The target is part of a non-specific serine/threonine protein kinase from a protostome. The site is a sheet of strands with exposed hydrophobic side chains, bordered by a short helical stretch and several loops, and the binder is a nanobody (VHH).

Target sequence: MANLANIHAKETVISDDYKITDKVLGLGINGKVLECYHRKTWEKYALKVLRDEPKSRREVDLHLRANGCKNIVKIIDVYYHPFPKVPSILVVMEW

Starting nanobody: QVQLQESGGGLVQPGGSLRLSCAASGSDDLFLYMGWYRQVPGKERELVATIFLGVLTAFADSARGRFTISRGNAKNTVYLQMNNLKPEDTAVYYCWSYRGIGGRTETWGQGTQVTVSS

A model of the two together, with the target as the first chain:
């Protein structure tokens, strides 16, 4: 059994915590990255949108394990949205 | 207040095509979901297609391969391209959005009739 690690994803709705803009920041091979702002602090972050599938879970798990490294973009929050027919992992990262 | 404006419905022959459009007003946020449901009288509304954060799409089995959903250039605008239409696609099509703020963020358009008949 592959250990996907303990991904402590929030099940609350990300839009309550972050204002997500329609500005696409990245068009890399690994998906789309959107601009977002934390609603309390108004700090800017990057939001990575992934379909919830084993490949995505593995990517997020590996990134979280490396989160303390100097040369790795830091993950701030992870959200899981199972609704509807588009189960998704949302990864908030440092700008 | 968020409002949705649909357009593009009408009468078309089997095998034909229609393009529905929907634009949201009244919000500065990118909605979590926008999409389309349809309803035949006497039945529940059913999901046809949805787009998540403008980037991930999903379709009902009945629509897969014939319909596409895309975001427009304007914020919170979506299109449903319907190809190879069949009589069973006849329904009122409702634009639907889910903003994801404050728990009561679902909004519906007034509906547009699509009729597929020879």
């Amino acid at each position: 059994m592959a250990n996907l690690a303990n991904i402590h994803a929030k099940e609350t709705v990300i839009s309550d915590d972050y204002k997500i803009t329609d500005k696409v920041l990245g068009l890399g091979i690994n998906g789309k990255v959107l601009e977002c702002y934390h609603r309390k602090t108004w700090e800017k972050y990057a939001l990575k949108v992934l379909r919830d599938e084993p490949k995505s879970r593995r990517e997020v798990d590996l990134h979280l394990r490396a989160n303390g490294c100097k040369n790795i973009v830091k993950i701030i929050d992870v959200y899981y949205h199972p609704f509807p027919k588009v189960p998704s992992i949302l990864v908030v990262m440092e700008w | 207040q968020v409002q949705l404006q649909e357009s593009g419905g009408g009468l078309v022959q089997p095998g034909g095509s229609l393009r529905l459009s929907c634009a949201a007003s009244g919000s500065d946020d990118l909605f979590l979901y926008m999409g389309w449901y349809r309803q035949v009288p006497g039945k529940e509304r059913e999901l046809v297609a949805t787009i998540f954060l403008g980037v991930l799409t999903a379709f009902a089995d009945s629509a897969r391969g014939r319909f596409t959903i895309s975001r427009g250039n304007a914020k919170n605008t979506v299109y449903l391209q319907m190809n190879n239409l069949k009589p069973e696609d006849t329904a009122v099509y409702y634009c639907w959005s889910y903003r994801g703020i404050g728990g009561r963020t679902e909004t519906w358009g007034q509906g547009t009739q699509v009729t597929v008949s020879s």

All structures and binding effects described here were computed, and none was measured. Numbering is sequential along each chain, with no antibody scheme applied.

At the start, the binder's CDR2 lay across the sheet, where its Phe52, Leu53, Val55 and Leu56 surrounded target Val49. In CDR1, Asp29 formed a salt bridge with target Arg39, and Tyr33 met target Phe83. CDR3 reached both that phenylalanine and the target's helix. Each trial was compared with the best design so far, called the reference, which was initially this nanobody.

Trial 1 made L53K+F59Y in CDR2, and predicted binding was unchanged. Lys53 kept the leucine's contacts with target Ile20 and Leu34, but exchanged packing on Val49 for a salt bridge with target Asp22, possibly an even trade. Binder Phe59 had only grazed target Lys85, and the tyrosine found no lasting partner. Neither replacement was kept.

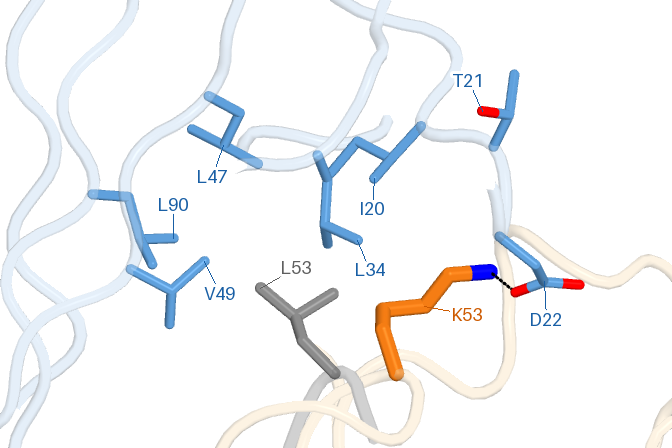
L53K is shown with the old side chain in gray, the new one in orange, and target residues including Ile20, Asp22, Leu34 and Val49 in blue. These views use one predicted model apiece and draw its polar contacts as dashes; a bond that most other predictions lack is treated as absent in the text.

Trial 2, L30F in CDR1, was predicted to be neutral. Like the leucine, the ring rested against target Ile20 and Asp22, and it also reached Thr21, while binder Val55 lost touch with target Val49. This edge of the sheet apparently had room for extra bulk without rewarding it, and the reference stayed.

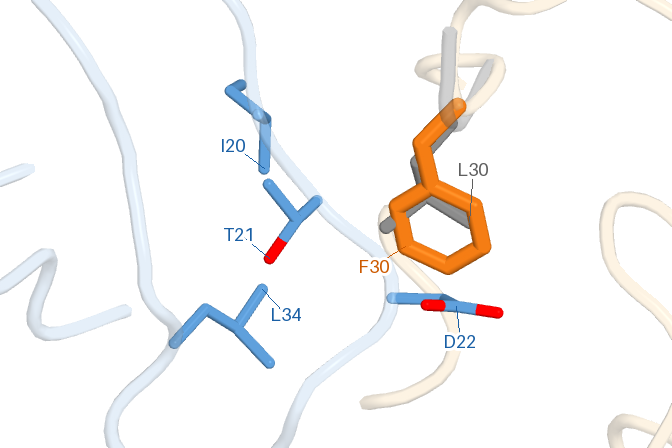
L30F is shown beside target Ile20, Thr21, Asp22 and Leu34.

In trial 3, Y33W+V55I left predicted affinity about level, and the pair was dropped. Trp33 lay against target His81 and Phe83, giving up the tyrosine's contact with Pro84 and its hydrogen bond to the Phe83 backbone. Binder Ile55 touched target Lys32 and Val49 just as valine had, so its extra carbon found no new partner.

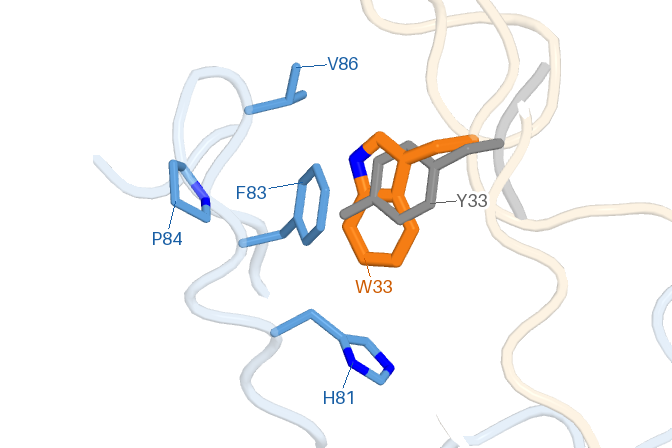
Y33W is drawn with target His81, Phe83, Pro84 and Val86.

Predicted affinity fell in trial 4, L30T+G100E, which was discarded. Thr30 replaced the leucine's packing with hydrogen bonds to target Asp22 and the Ile20 backbone. In CDR3, Glu100 leaned on target Val13, which glycine had only brushed. Lost hydrophobic surface or a new negative charge near target Asp16 could have been responsible, but the replacements were not tested separately.

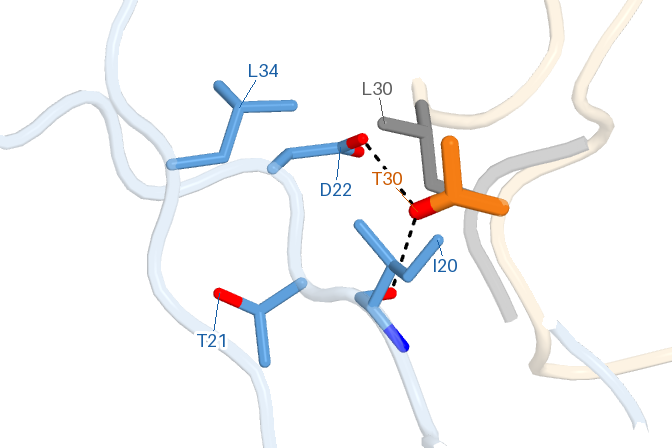
L30T appears next to target Ile20, Thr21 and Asp22.

Trial 5 combined L53M+L56Q and was less likely to bind, by the model. Both CDR2 leucines had touched target Val49, with Leu53 also covering target Ile20 and Leu34, and Leu56 reaching target Arg51 and Val86. The variant could not be placed reliably on the target, so its contacts offered no explanation. Both leucines stayed.

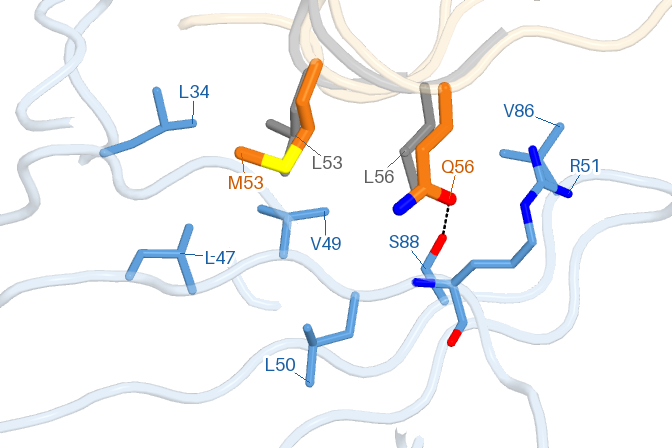
L53M+L56Q is shown with target Leu34, Val49, Arg51 and Val86.

With L32V+L53M in trial 6, predicted binding was weaker and the reference held. Met53 retained target Ile20 but lost Leu34 and Val49, suggesting that a flexible, unbranched chain filled this patch less well than leucine. Binder position 32, in CDR1, made only glancing contact before and after, although a contribution from it could not be excluded.

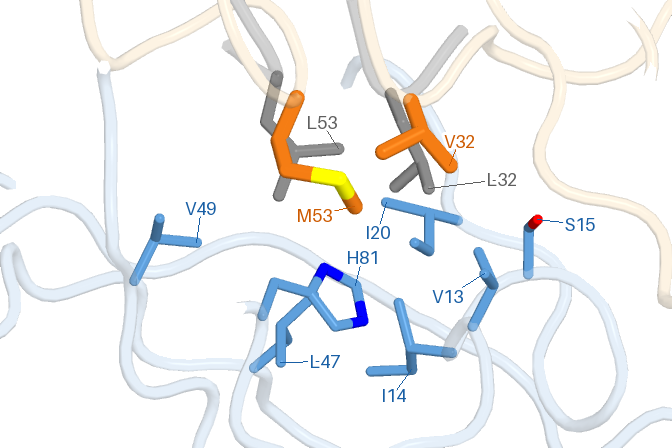
L32V+L53M is drawn among target Ser15, Ile20, Val49 and His81.

Trial 7, Y98F in CDR3, made no real difference to predicted binding. The tyrosine had skimmed target Val13, whereas the phenylalanine settled against target Phe83, and the backbone of binder Gly100 gained a hydrogen bond to target Ser15. The added contacts brought no evident benefit, and the tyrosine was retained.

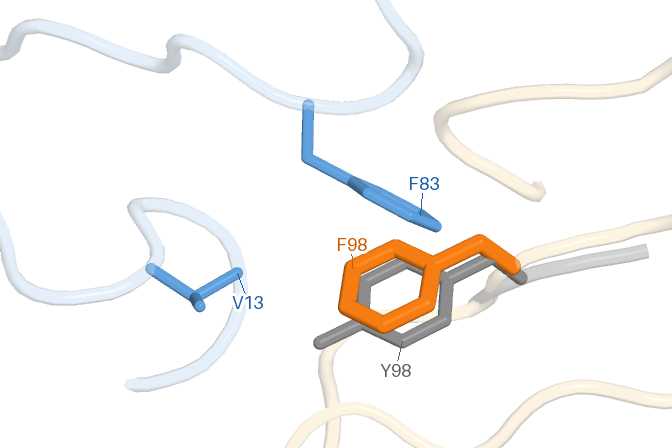
Y98F is shown with target Val13 and Phe83.

Trial 8 introduced Y33H+R99Y, which was predicted to be neutral and was not adopted. His33 touched target Phe83 and Val86 but lacked the tyrosine's hydrogen bond. In CDR3, Arg99 had been marginally in reach of target Ser15, and Tyr99 made no stable contact. Together with trial 3, this suggested that several ring types could serve at binder position 33.

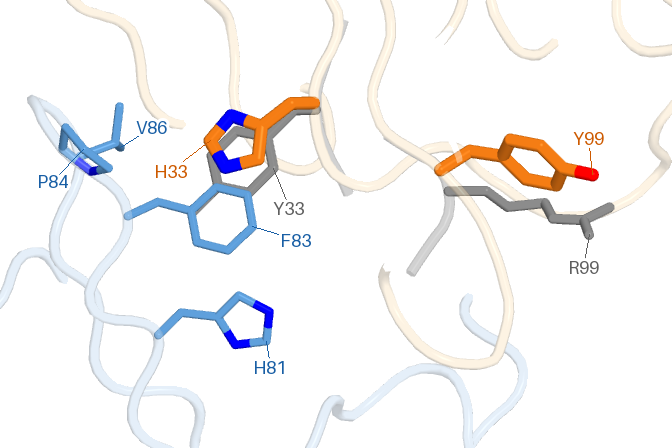
Y33H+R99Y appears with target His81, Phe83, Pro84 and Val86.

D28Q+L53F reduced predicted binding in trial 9 and was set aside. Binder position 28 lost only a faint contact with target Lys19. Phe53 stayed on target Ile20 and Leu34 but left Val49, while binder Leu30 and Phe52 lost target Ile20 and Ser88, respectively. The larger ring may have displaced its neighbours.

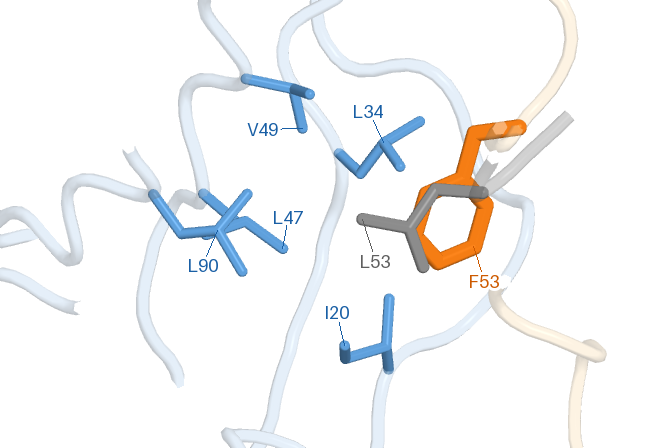
L53F is shown against target Ile20, Leu34, Leu47 and Val49.

Trial 10 tested L53E alone, and it was predicted to be deleterious. Glu53 formed a salt bridge with target Lys32 and still touched Leu34, but abandoned Ile20 and Val49. The ion pair probably could not repay the cost of putting a carboxylate on a hydrophobic patch. Lysine, tolerated in trial 1, has a longer hydrocarbon stem and had kept target Ile20. Leu53 remained in the reference.

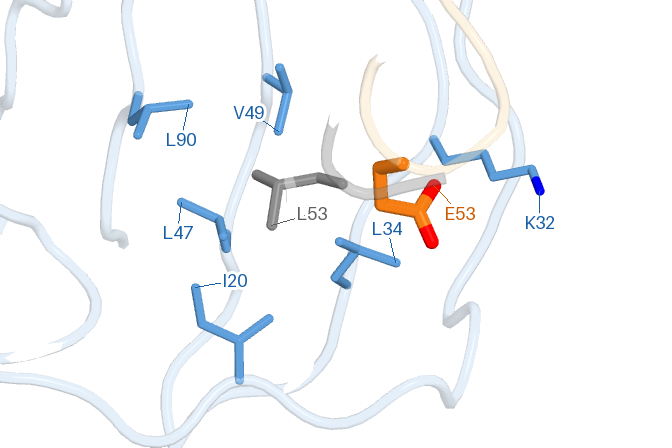
L53E is drawn with target Ile20, Lys32, Leu34 and Val49.

Predicted affinity rose in trial 11, L30I+F52L, which became the reference. Ile30 shifted from target Ile20 to Thr21 while keeping Asp22. Leu52 held target Val49 but gave up the phenylalanine's contacts with Ser88 and Leu90. Elsewhere, binder Leu32 reached target Ile14, and the backbone of binder Gly54 gained a hydrogen bond to target Lys32. A smaller residue at 52 may have let the loops settle better, though neither replacement could be credited alone.

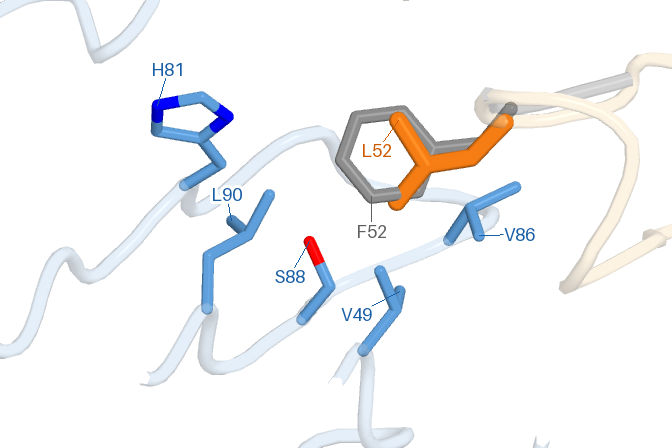
F52L is shown near target Val49, Ser88 and Leu90.

Trial 12 added D29E+G54Q, and predicted binding was improved, so both were carried forward. Gln54 preserved the backbone hydrogen bond to target Lys32, while its side chain lay on target Leu34 and hydrogen-bonded to the Asp22 backbone. An amide on a short hydrocarbon stem plausibly suited this border between nonpolar and polar surface. Binder Asp29 had by now paired with both target Lys19 and Arg39, and Glu29 kept the Arg39 salt bridge while packing against Lys19. The gain belonged to the pair.

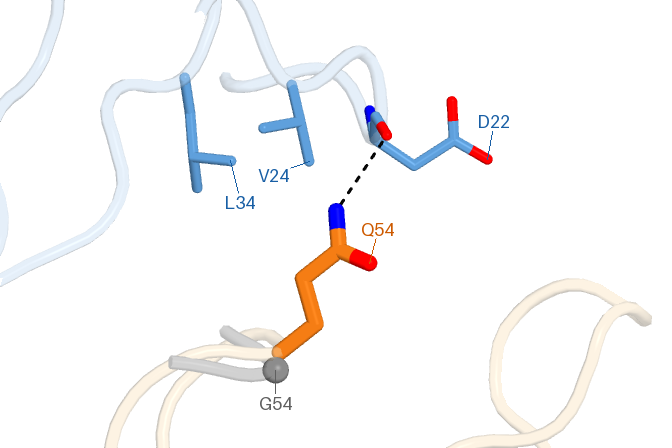
G54Q appears beside target Asp22, Val24 and Leu34.

In trial 13, A58R+R104N gave weaker predicted binding and was not kept. Ala58, in CDR2, had rested against target Lys85. Arginine maintained that contact and added a hydrogen bond to the lysine's backbone, but bulk and positive charge beside that loop may have outweighed it. In CDR3, Asn104 lost the arginine's slight contact with target Val13.

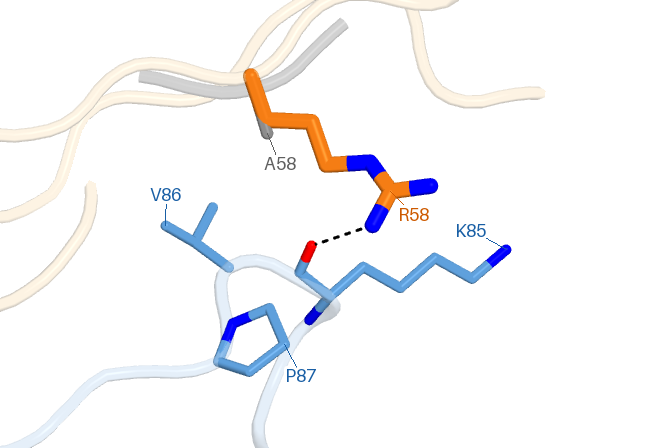
A58R is shown with target Lys85, Val86 and Pro87.

Trial 14, A58I+W96Y, lowered predicted affinity and left the reference in place. Ile58 touched target Val86 instead of Lys85, and binder Leu56 lost its own contact with Val86, which hinted at crowding. In CDR3, Tyr96 met target Phe83 as tryptophan had, though the smaller ring might also have cost something.

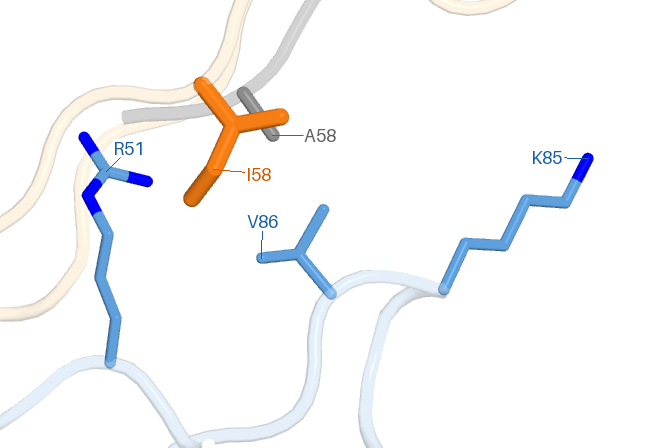
A58I is drawn next to target Arg51, Lys85 and Val86.

With L53F+Q54L in trial 15, predicted affinity fell sharply. Phe53 extended beyond target Ile20 and Leu34 to Leu47 and Val49, but binder Leu32 came away from target Ile14. Leu54 kept the backbone bond to target Lys32 and sat against Asp22, losing the glutamine's hydrogen bond there and its packing on Leu34. An oversized ring and a nonpolar group beside an acid were both plausible causes, and the pair was rejected.

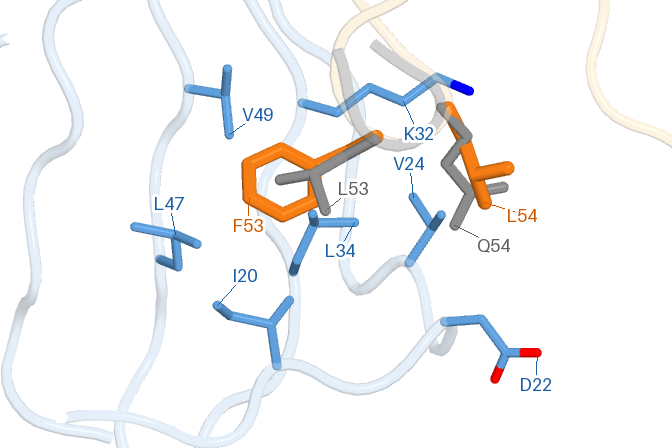
L53F+Q54L is shown among target Ile20, Asp22, Lys32, Leu34, Leu47 and Val49.

Trial 16 made A58G alone, and the design was more likely to bind, by the model, becoming the reference. Without the methyl group that had touched target Lys85, Gly58 only skirted Lys85 and Val86. Binder Arg64 also came close to Lys85, a normally unfavorable pairing, so the contacts did not explain the gain. Extra room or backbone freedom may have helped.

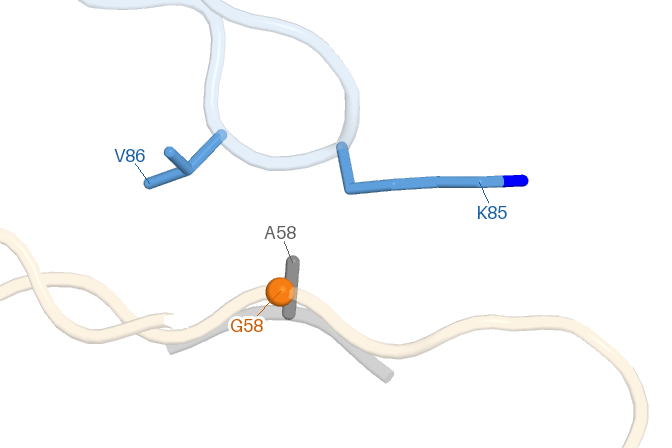
A58G appears with target Lys85 and Val86.

Predicted binding was unchanged by I101F in trial 17. Either side chain at this CDR3 position rested on Ser15 in the target's helix, while the variant lost the hydrogen bond from the backbone of binder Gly102 to target Asp16. A small polar partner probably offered the ring little, and isoleucine was kept.

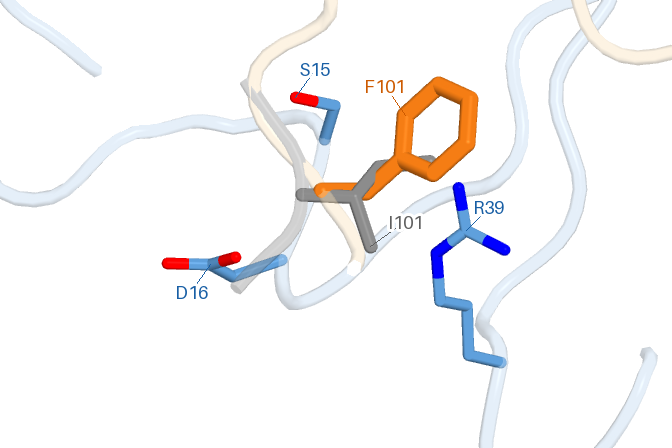
I101F is shown near target Ser15, Asp16 and Arg39.

Trial 18, G58S, was predicted to be deleterious, so glycine stayed. Ser58 scarcely reached target Val86, and binder Thr50 lost its packing on that residue. Binder Arg64 moved away from target Lys85 without rescuing the result. Even a small side chain seemed unwelcome here, consistent with the alanine, arginine and isoleucine variants.

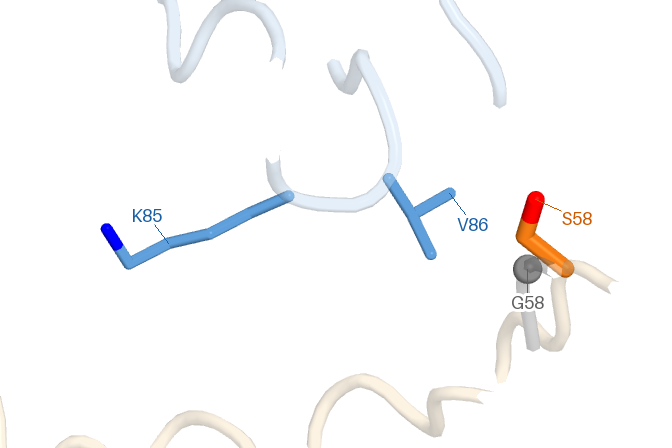
G58S is drawn beside target Lys85 and Val86.

The best design overall came from trial 16 and carried D29E+L30I+F52L+G54Q+A58G. Its predicted binding was far stronger than that of the starting nanobody, and its interface was modelled with confidence.

Final nanobody: QVQLQESGGGLVQPGGSLRLSCAASGSDEIFLYMGWYRQVPGKERELVATILLQVLTGFADSARGRFTISRGNAKNTVYLQMNNLKPEDTAVYYCWSYRGIGGRTETWGQGTQVTVSS

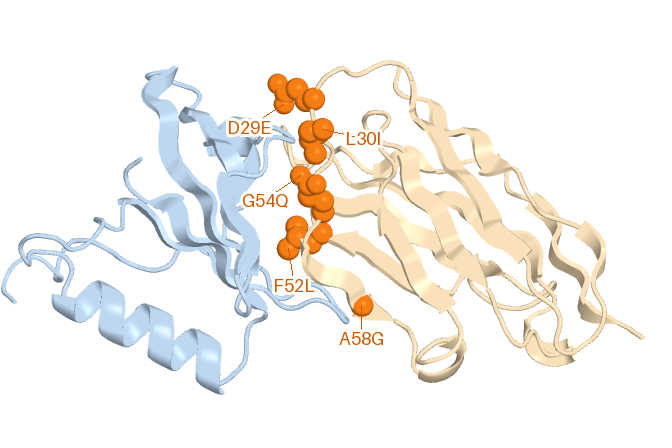
The whole final complex is shown with the target in pale blue, the binder in pale orange, and side chains that differ from the start as orange spheres.

For this target, the predictions favored a CDR2 with moderately sized aliphatic side chains, Leu52, Leu53, Val55 and Leu56, over target Ile20, Leu34 and Val49. Polar contacts ringed that core: binder Gln54 bonded to the target's Asp22 backbone, the binder backbone at 54 and 57 to target Lys32 and Arg51, and binder Glu29 to target Arg39. Binder Ile30 covered target Thr21 and Asp22, rings at binder 33 and 96 met target Phe83, and the CDR3 backbone bonded to target Ser15 and Asp16. Glycine was preferred at binder 58, the only gain traced to a single replacement.

The predictions disfavored glutamate at binder 53 and side chains at 58. Methionine or phenylalanine at 53, threonine at 30, leucine at 54 and glutamine at 56 also appeared in designs with weaker predicted binding, though always alongside another replacement. Extra aromatic bulk at the rim brought no predicted gain, and a close fit appeared to matter more than added contacts.